# A nanobody against the small subunit of molybdopterin synthase

A proline just beyond the end of a helix marked one edge of the site on the small subunit of molybdopterin synthase from Nitrososphaeria. From there the site ran back along the helix to a loop and a strand. Structures and binding effects alike were evaluated in silico, not measured.

Target sequence: MTSQLMPKIRVTVLYFAQIHETTRKKQETMELSTNTSIKDLVSIILTRYPNIKNIKNVKISVNYHIVNSNSNPILKNDDEVALLPPISGG

Starting nanobody: QVQLVESGGGLVQAGGSLRLSCAASGFIDDDDWNAWFRRAPGKEREFVAAINWSRSITFYTDSVKGRFTISRDHAKNTVSLQMNSLRPEDTAVYYCATLDRETWKLYWGQGTRVTVSA

Predicted starting complex, target first:
């Protein structure tokens, strides 16, 4: 059996500021395994776009709600995930 | 430091198969992800496939879905890429990579050449 027989979800990823510049995309959809966490999604994004810088300081929202840095929720079908880099001047 | 050595590349006819292997040594974290990338002549390096430590999550670029399978053997500390139904467009140098999820840094191997003849 292959991993392609497992259930999948589709999520939309939104890229802002310097992340948008690095990916050359404002957004994209991704087909993911049903057990994919936010940290797993970040891992996928960094393997696809290895030139993204300063990922540790990027805030992440799911469906317009900022994900607490202490949590790692599992994504659901049709989730909208935004990568929000910090405002400069830190 | 993590060191990665790819093997298994070679010349194969279109429609054929190859299995690439990546041996990892050095500091290895059980939270790290592994990935394969490729660089075709005259093109930028592109993502091919990734797998998490537990092997519960795999992710593929669209052009290889259904043809390539990434896998991981914890006992041998190797990551493999089974490439079936190869096409001339798959000709590239293939690189193994490890993502350290504490630093978010990628570590790269030296690459192994795959040539698919028409």
């Amino acid at each position: 059996m292959t991993s392609q027989l497992m259930p999948k979800i589709r999520v939309t990823v939104l890229y802002f500021a310097q992340i948008h510049e690095t990916t050359r995309k404002k957004q994209e959809t991704m087909e993911l395994s049903t057990n994919t966490s936010i940290k797993d999604l970040v891992s996928i994004i960094l393997t696809r776009y290895p030139n993204i810088k300063n990922i540790k300081n990027v805030k992440i929202s799911v469906n317009y709600h900022i994900v607490n840095s202490n949590s790692n929720p599992i994504l659901k079908n049709d989730d909208e995930v935004a990568l929000l880099p910090p405002i400069s001047g830190g | 430091q993590v060191q990665l050595v790819e093997s298994g590349g070679g010349l194969v006819q279109a429609g054929g198969s190859l299995r690439l292997s990546c041996a990892a040594s050095g500091f290895i974290d059980d939270d790290d992800w592994n990935a394969w990338f490729r660089r075709a002549p005259g093109k930028e390096r592109e993502f091919v496939a990734a797998i998490n430590w537990s092997r519960s999550i795999t992710f593929y670029t669209d052009s290889v879905k259904g043809r390539f399978t990434i896998s991981r053997d914890h006992a041998k500390n190797t990551v493999s890429l089974q490439m079936n139904s190869l096409r001339p467009e798959d000709t590239a140098v293939y690189y193994c990579a490890t993502l350290d999820r504490e630093t978010w840094k990628l570590y790269w191997g030296q690459g192994t050449r795959v040539t698919v003849s028409a």

Residues are numbered sequentially along each chain, not by an antibody scheme. Each step mutated the template, meaning the best nanobody so far.

## The hydrophobic side chains of CDR2 and CDR3

Step 1 combined I57D and L99V. In CDR2, I57 had rested on target N35, T36 and D40; in CDR3, L99 had touched target S43 and T47. The prediction was that, should both be made, recognition would deteriorate sharply. No reliable pose emerged. Repulsion from target D40 was plausible, though neither mutation was tested alone.

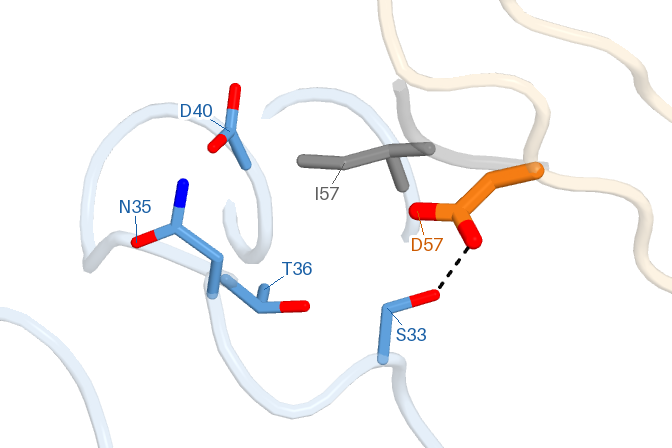
I57D beside target N35, T36 and D40, with the old side chain gray, the new one orange and target residues blue. Dashes in these pictures mark polar contacts in a single prediction; some don't hold up in repeat predictions, and the text doesn't count them.

Step 2, L106A, shortened a CDR3 leucine lying against target T47 and P50. With it applied, predicted binding was greatly reduced. The nanobody could not be placed with confidence, perhaps because alanine left the helix end uncovered.

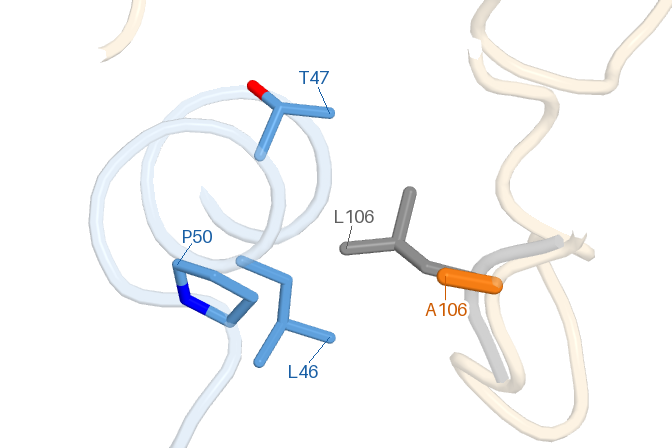
L106A, laid onto the earlier pose, near target L46, T47 and P50.

Step 3, I57Y, returned to the isoleucine on target N35, T36 and D40. Set against the template, the variant was modelled as a far weaker binder. Its position was uncertain, and the ring may have been too bulky for this spot.

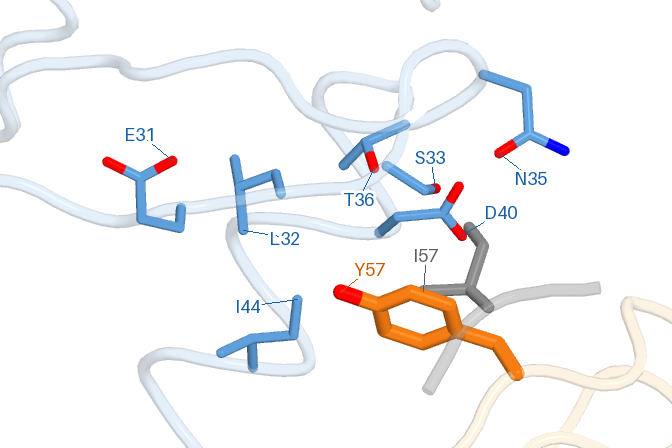
I57Y near target S33, N35, T36 and D40.

Step 4 paired I57V with L106V, trimming the side chains that met target N35, T36 and D40, and T47 and P50, respectively. In silico, affinity declined steeply. No convincing complex formed, suggesting that one or both contacts needed the extra reach.

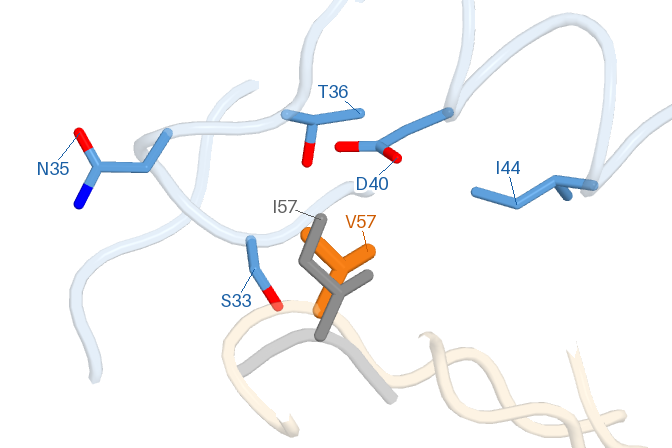
I57V near target N35, T36 and D40.

Step 5, S56L, enlarged a CDR2 serine that only grazed target M6, S33 and N35. Binding was expected to be much weaker than the template's. There was no dependable pose, and the serine's faint contacts did not explain the loss.

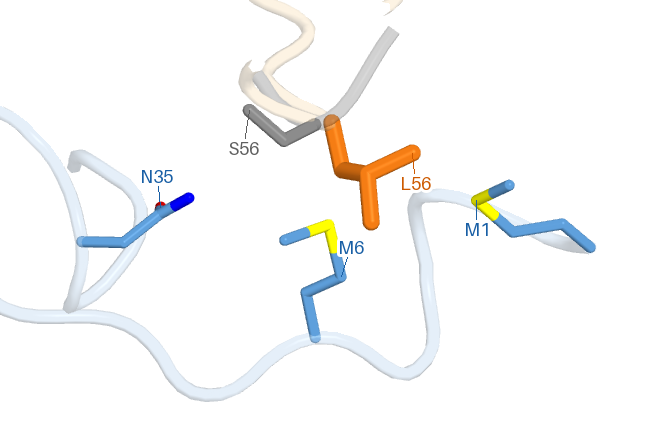
S56L near target M1, M6 and N35.

Step 6 joined L99G and W104V in CDR3. The leucine had met target S43 and T47, while the tryptophan had spanned target K39, V42, S43, L46, I55 and K56. Should both be made, recognition was predicted to deteriorate severely. The complex became ill defined, plausibly because so much nonpolar surface vanished at once.

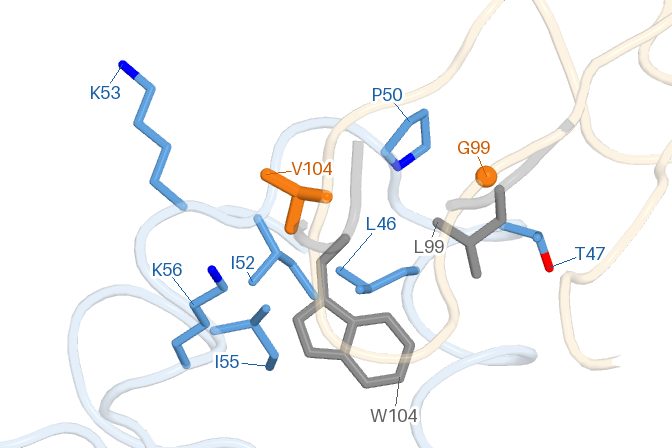
W104V and L99G, laid onto the earlier pose, near target L46, T47, I55 and K56.

Step 7, L99W, enlarged the same leucine over target S43 and T47. With it applied, computed binding was greatly reduced. No clear pose remained. Alongside the paired valine and glycine variants, this hinted that leucine's size suited the space against the helix. The starting design remained the template.

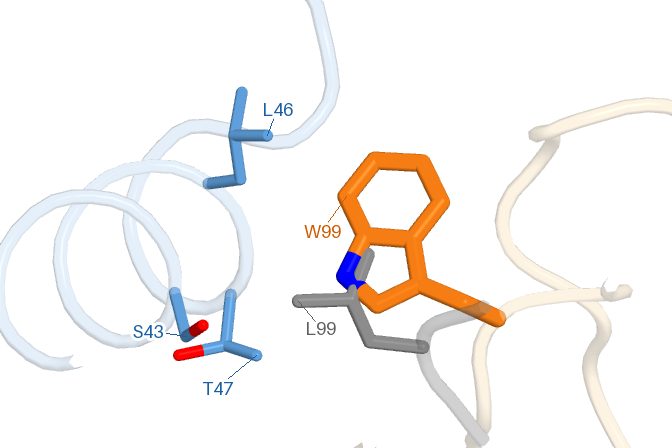
L99W, laid onto the earlier pose, beside target S43, L46 and T47.

## The polar groups along the helix

Step 8, R101M, replaced a CDR3 arginine that formed a salt bridge with target D40 and a hydrogen bond with S43, but also pressed against the positively charged K39. Set against the template, the variant was a stronger predicted binder and was carried forward.

M101 lay against target K39 and S43. Binder W33 gained a hydrogen bond to target S43, and binder R55 bonded to target N35. Some contacts were lost, including the salt bridge from binder D31 to target K39. Relief of charge repulsion probably outweighed the losses.

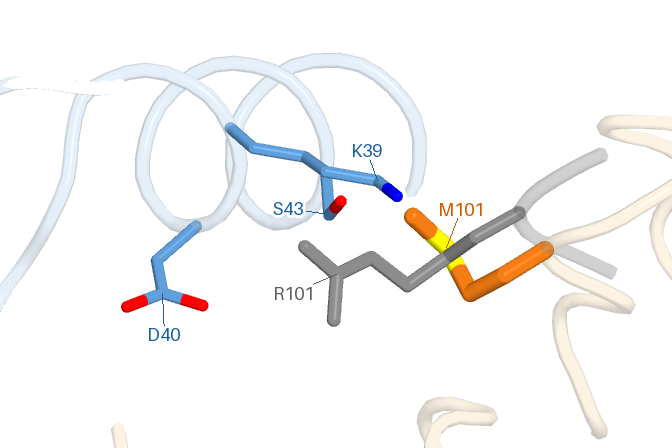
R101M beside target K39, D40 and S43.

Step 9 combined W33T and L106R. In CDR1, W33 had covered target D40, S43 and I44, while L106 had touched target P50. In silico, affinity declined relative to the template. T33 touched only target T47, and R106 hydrogen-bonded to the backbone of target L46, P50 and I52. Those bonds apparently failed to offset the missing ring and the loss of CDR2 contacts with target N35 and L32.

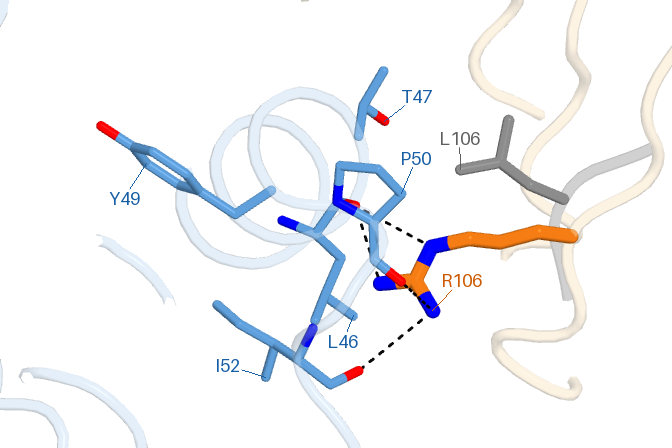
L106R beside target L46, P50 and I52.

Step 10 paired W33T with N52R, again removing the ring from target D40, S43 and I44 while replacing a CDR2 asparagine that had no lasting contact. Binding was expected to be stronger, and this variant became the template.

T33 hydrogen-bonded to target S43, R52 formed a salt bridge with target D40, and binder A35 and L99 regained contact with target T47. Arginine may have used the room vacated by tryptophan to reach the acid, although neither mutation could be credited alone.

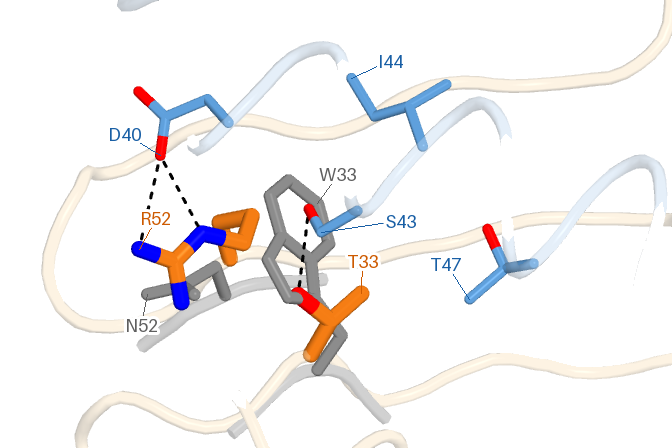
W33T and N52R facing target D40, S43, I44 and T47.

## CDR2 and the loop before the helix

Step 11, S56G, removed a side chain that by then only brushed target M6. Should it be made, recognition was predicted to improve, and the mutation was kept. Glycine had no stable contact itself, but binder D31 recovered its salt bridge with target K39 and packing around target T47 was rearranged. Given the leucine result, this loop probably benefited from less bulk or more backbone freedom.

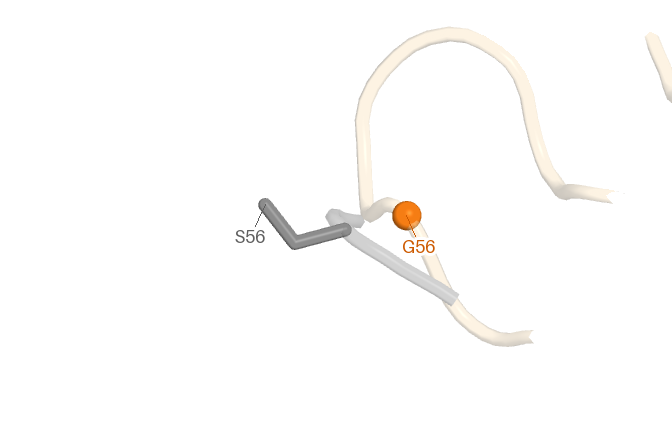
S56G, with no target residue close enough to be drawn.

Step 12 combined I57S and W104V. The isoleucine had met target N35, T36 and D40, and the tryptophan target L46, I55 and K56. With both applied, modelled binding was reduced. S57 hydrogen-bonded to target T36 and D40, and binder T58 to target S33, but V104 reached only target I55. The new polar bonds seemingly did not repay the lost nonpolar surface.

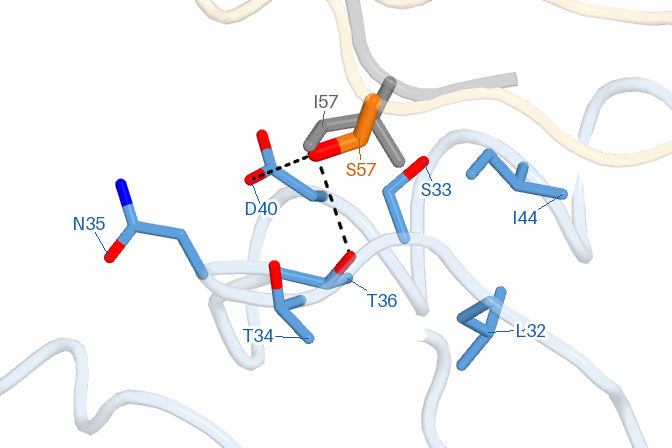
I57S near target S33, N35, T36 and D40.

## CDR1 and the middle of the helix

Step 13, T33W, restored the original tryptophan where threonine had bonded to target S43 and touched T47. Set against the template, the variant was modelled as a far weaker binder. It lacked a trustworthy pose. Tryptophan had been tolerated alongside binder N52, so it probably now competed with R52 for space.

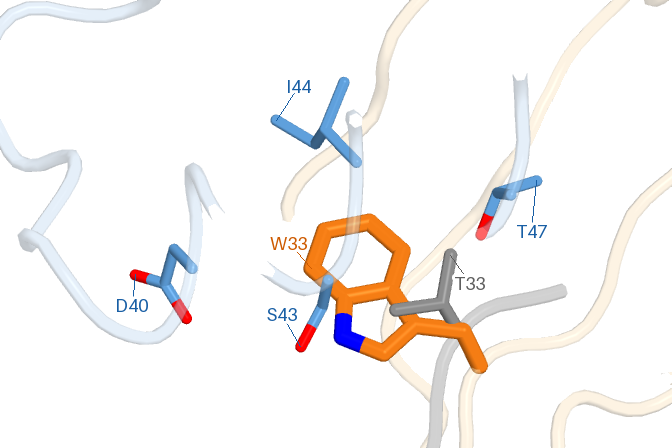
T33W facing target D40, S43, I44 and T47.

Step 14, T33F, put a smaller ring in place of the same threonine at target S43 and T47. In silico, affinity fell far below the template's. Placement was again uncertain, consistent with crowding of binder R52 and loss of the threonine's hydrogen bond.

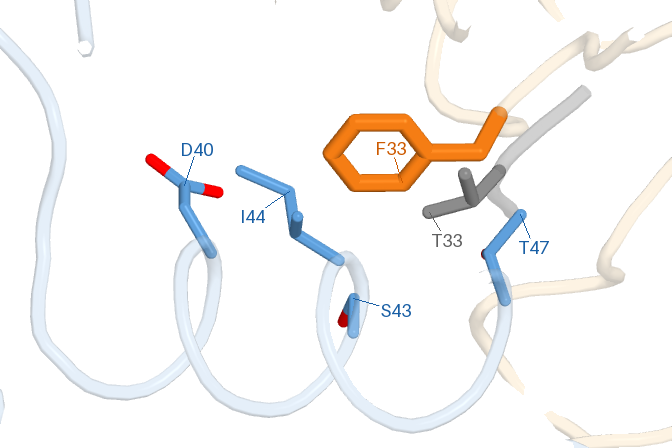
T33F facing target D40, S43, I44 and T47.

## The strand and the end of the helix

Step 15 paired F59V with L106W. In CDR2, F59 had bridged target M30 and L32 on the strand and I44 and R48 on the helix; L106 had rested on target P50. Binding was expected to be much weaker than the template's.

The pose shifted, and V59 kept only target I44. W106 contacted target L46, T47 and P50 and hydrogen-bonded to the L46 backbone. Either the lost aromatic bridge or the added bulk could have displaced the nanobody.

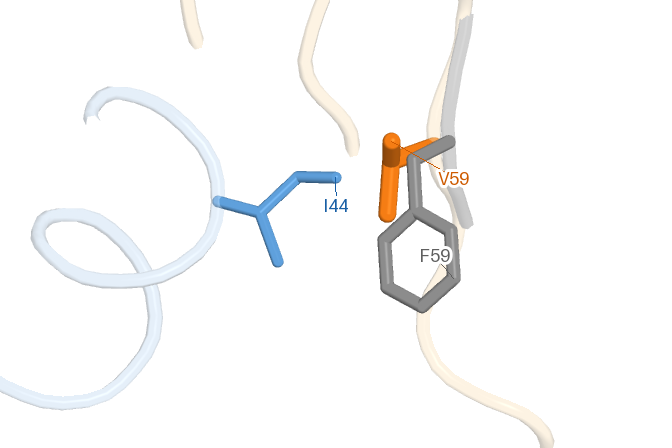
F59V beside target I44, with the old binder laid onto the new pose.

Step 16 combined W104Q and L106R, replacing the tryptophan on target L46, I55 and K56 and the leucine on target P50. Should both be made, recognition was predicted to improve, and both entered the template.

Q104 still touched target I55 and K56. R106 lay on target P50 and hydrogen-bonded to the backbone of L46, P50 and I52. Carbonyl groups left unpaired at the end of a helix suit arginine, which likely helped. The same bonds had accompanied a decline in step 9, however, so they did not guarantee a gain.

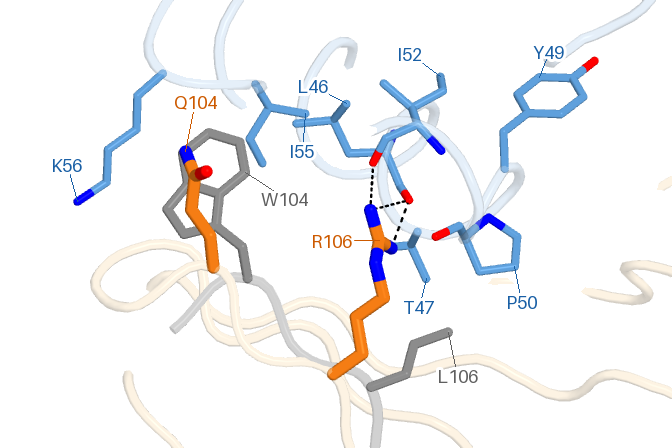
L106R and W104Q near target L46, P50, I52, I55 and K56.

Step 17, Q104E, placed a negative charge where glutamine had touched target I55 and K56. With it applied, predicted binding was roughly maintained, and the template stayed unchanged. E104 added hydrogen bonds to the backbone of both residues, perhaps offset by the cost of stripping water from a carboxylate.

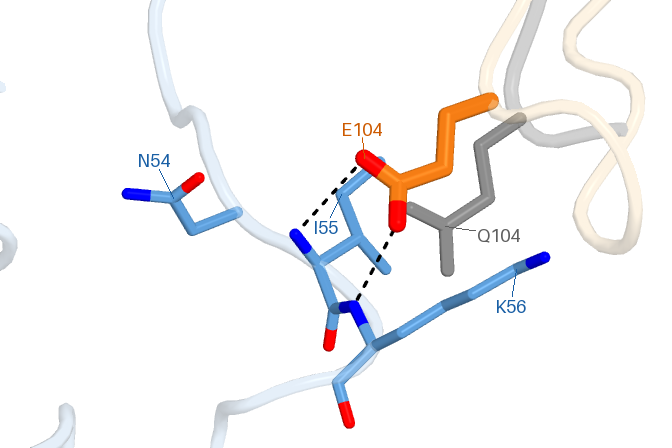
Q104E beside target N54, I55 and K56.

## The interface as a whole

The best design came from step 16 and carried W33T, N52R, S56G, R101M, W104Q and L106R. It was predicted to bind far better than the starting nanobody, with a confidently modelled interface.

Final nanobody: QVQLVESGGGLVQAGGSLRLSCAASGFIDDDDTNAWFRRAPGKEREFVAAIRWSRGITFYTDSVKGRFTISRDHAKNTVSLQMNSLRPEDTAVYYCATLDMETQKRYWGQGTRVTVSA

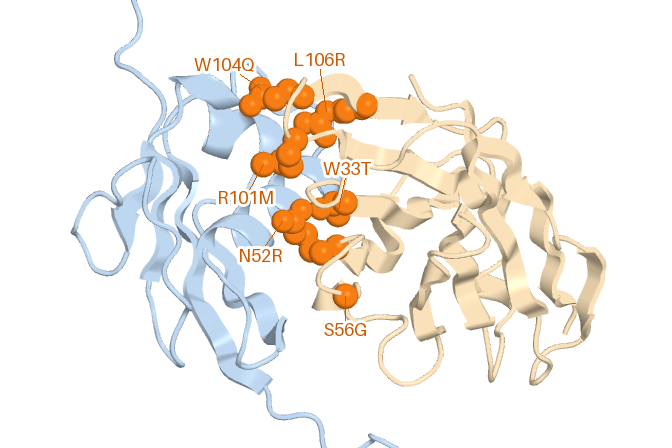
The whole final complex, with the target pale blue, the binder pale orange and side chains that differ from the start as orange spheres.

The predictions favored matched charges: binder R52 and R55 at target D40, binder D31 at target K39, and binder K65 at target E31. At binder position 101, neutral methionine was preferred to an arginine close to target K39. Alongside binder R52, position 33 did best as a small threonine bonded to target S43. At the helix end, the favored pair was arginine at binder 106, bonding to the target backbone around P50, and glutamine or glutamate at binder 104.

The predictions also favored keeping binder I57 on target T36 and D40, binder F59 across the strand and helix, and binder L99 on target L46 and T47, although some of that evidence came from paired mutations. Binder position 56 did best as glycine. Disfavored choices in the binder were leucine at 56, tyrosine at 57, tryptophan at 99, alanine at 106, and an aromatic ring at 33 once R52 was present.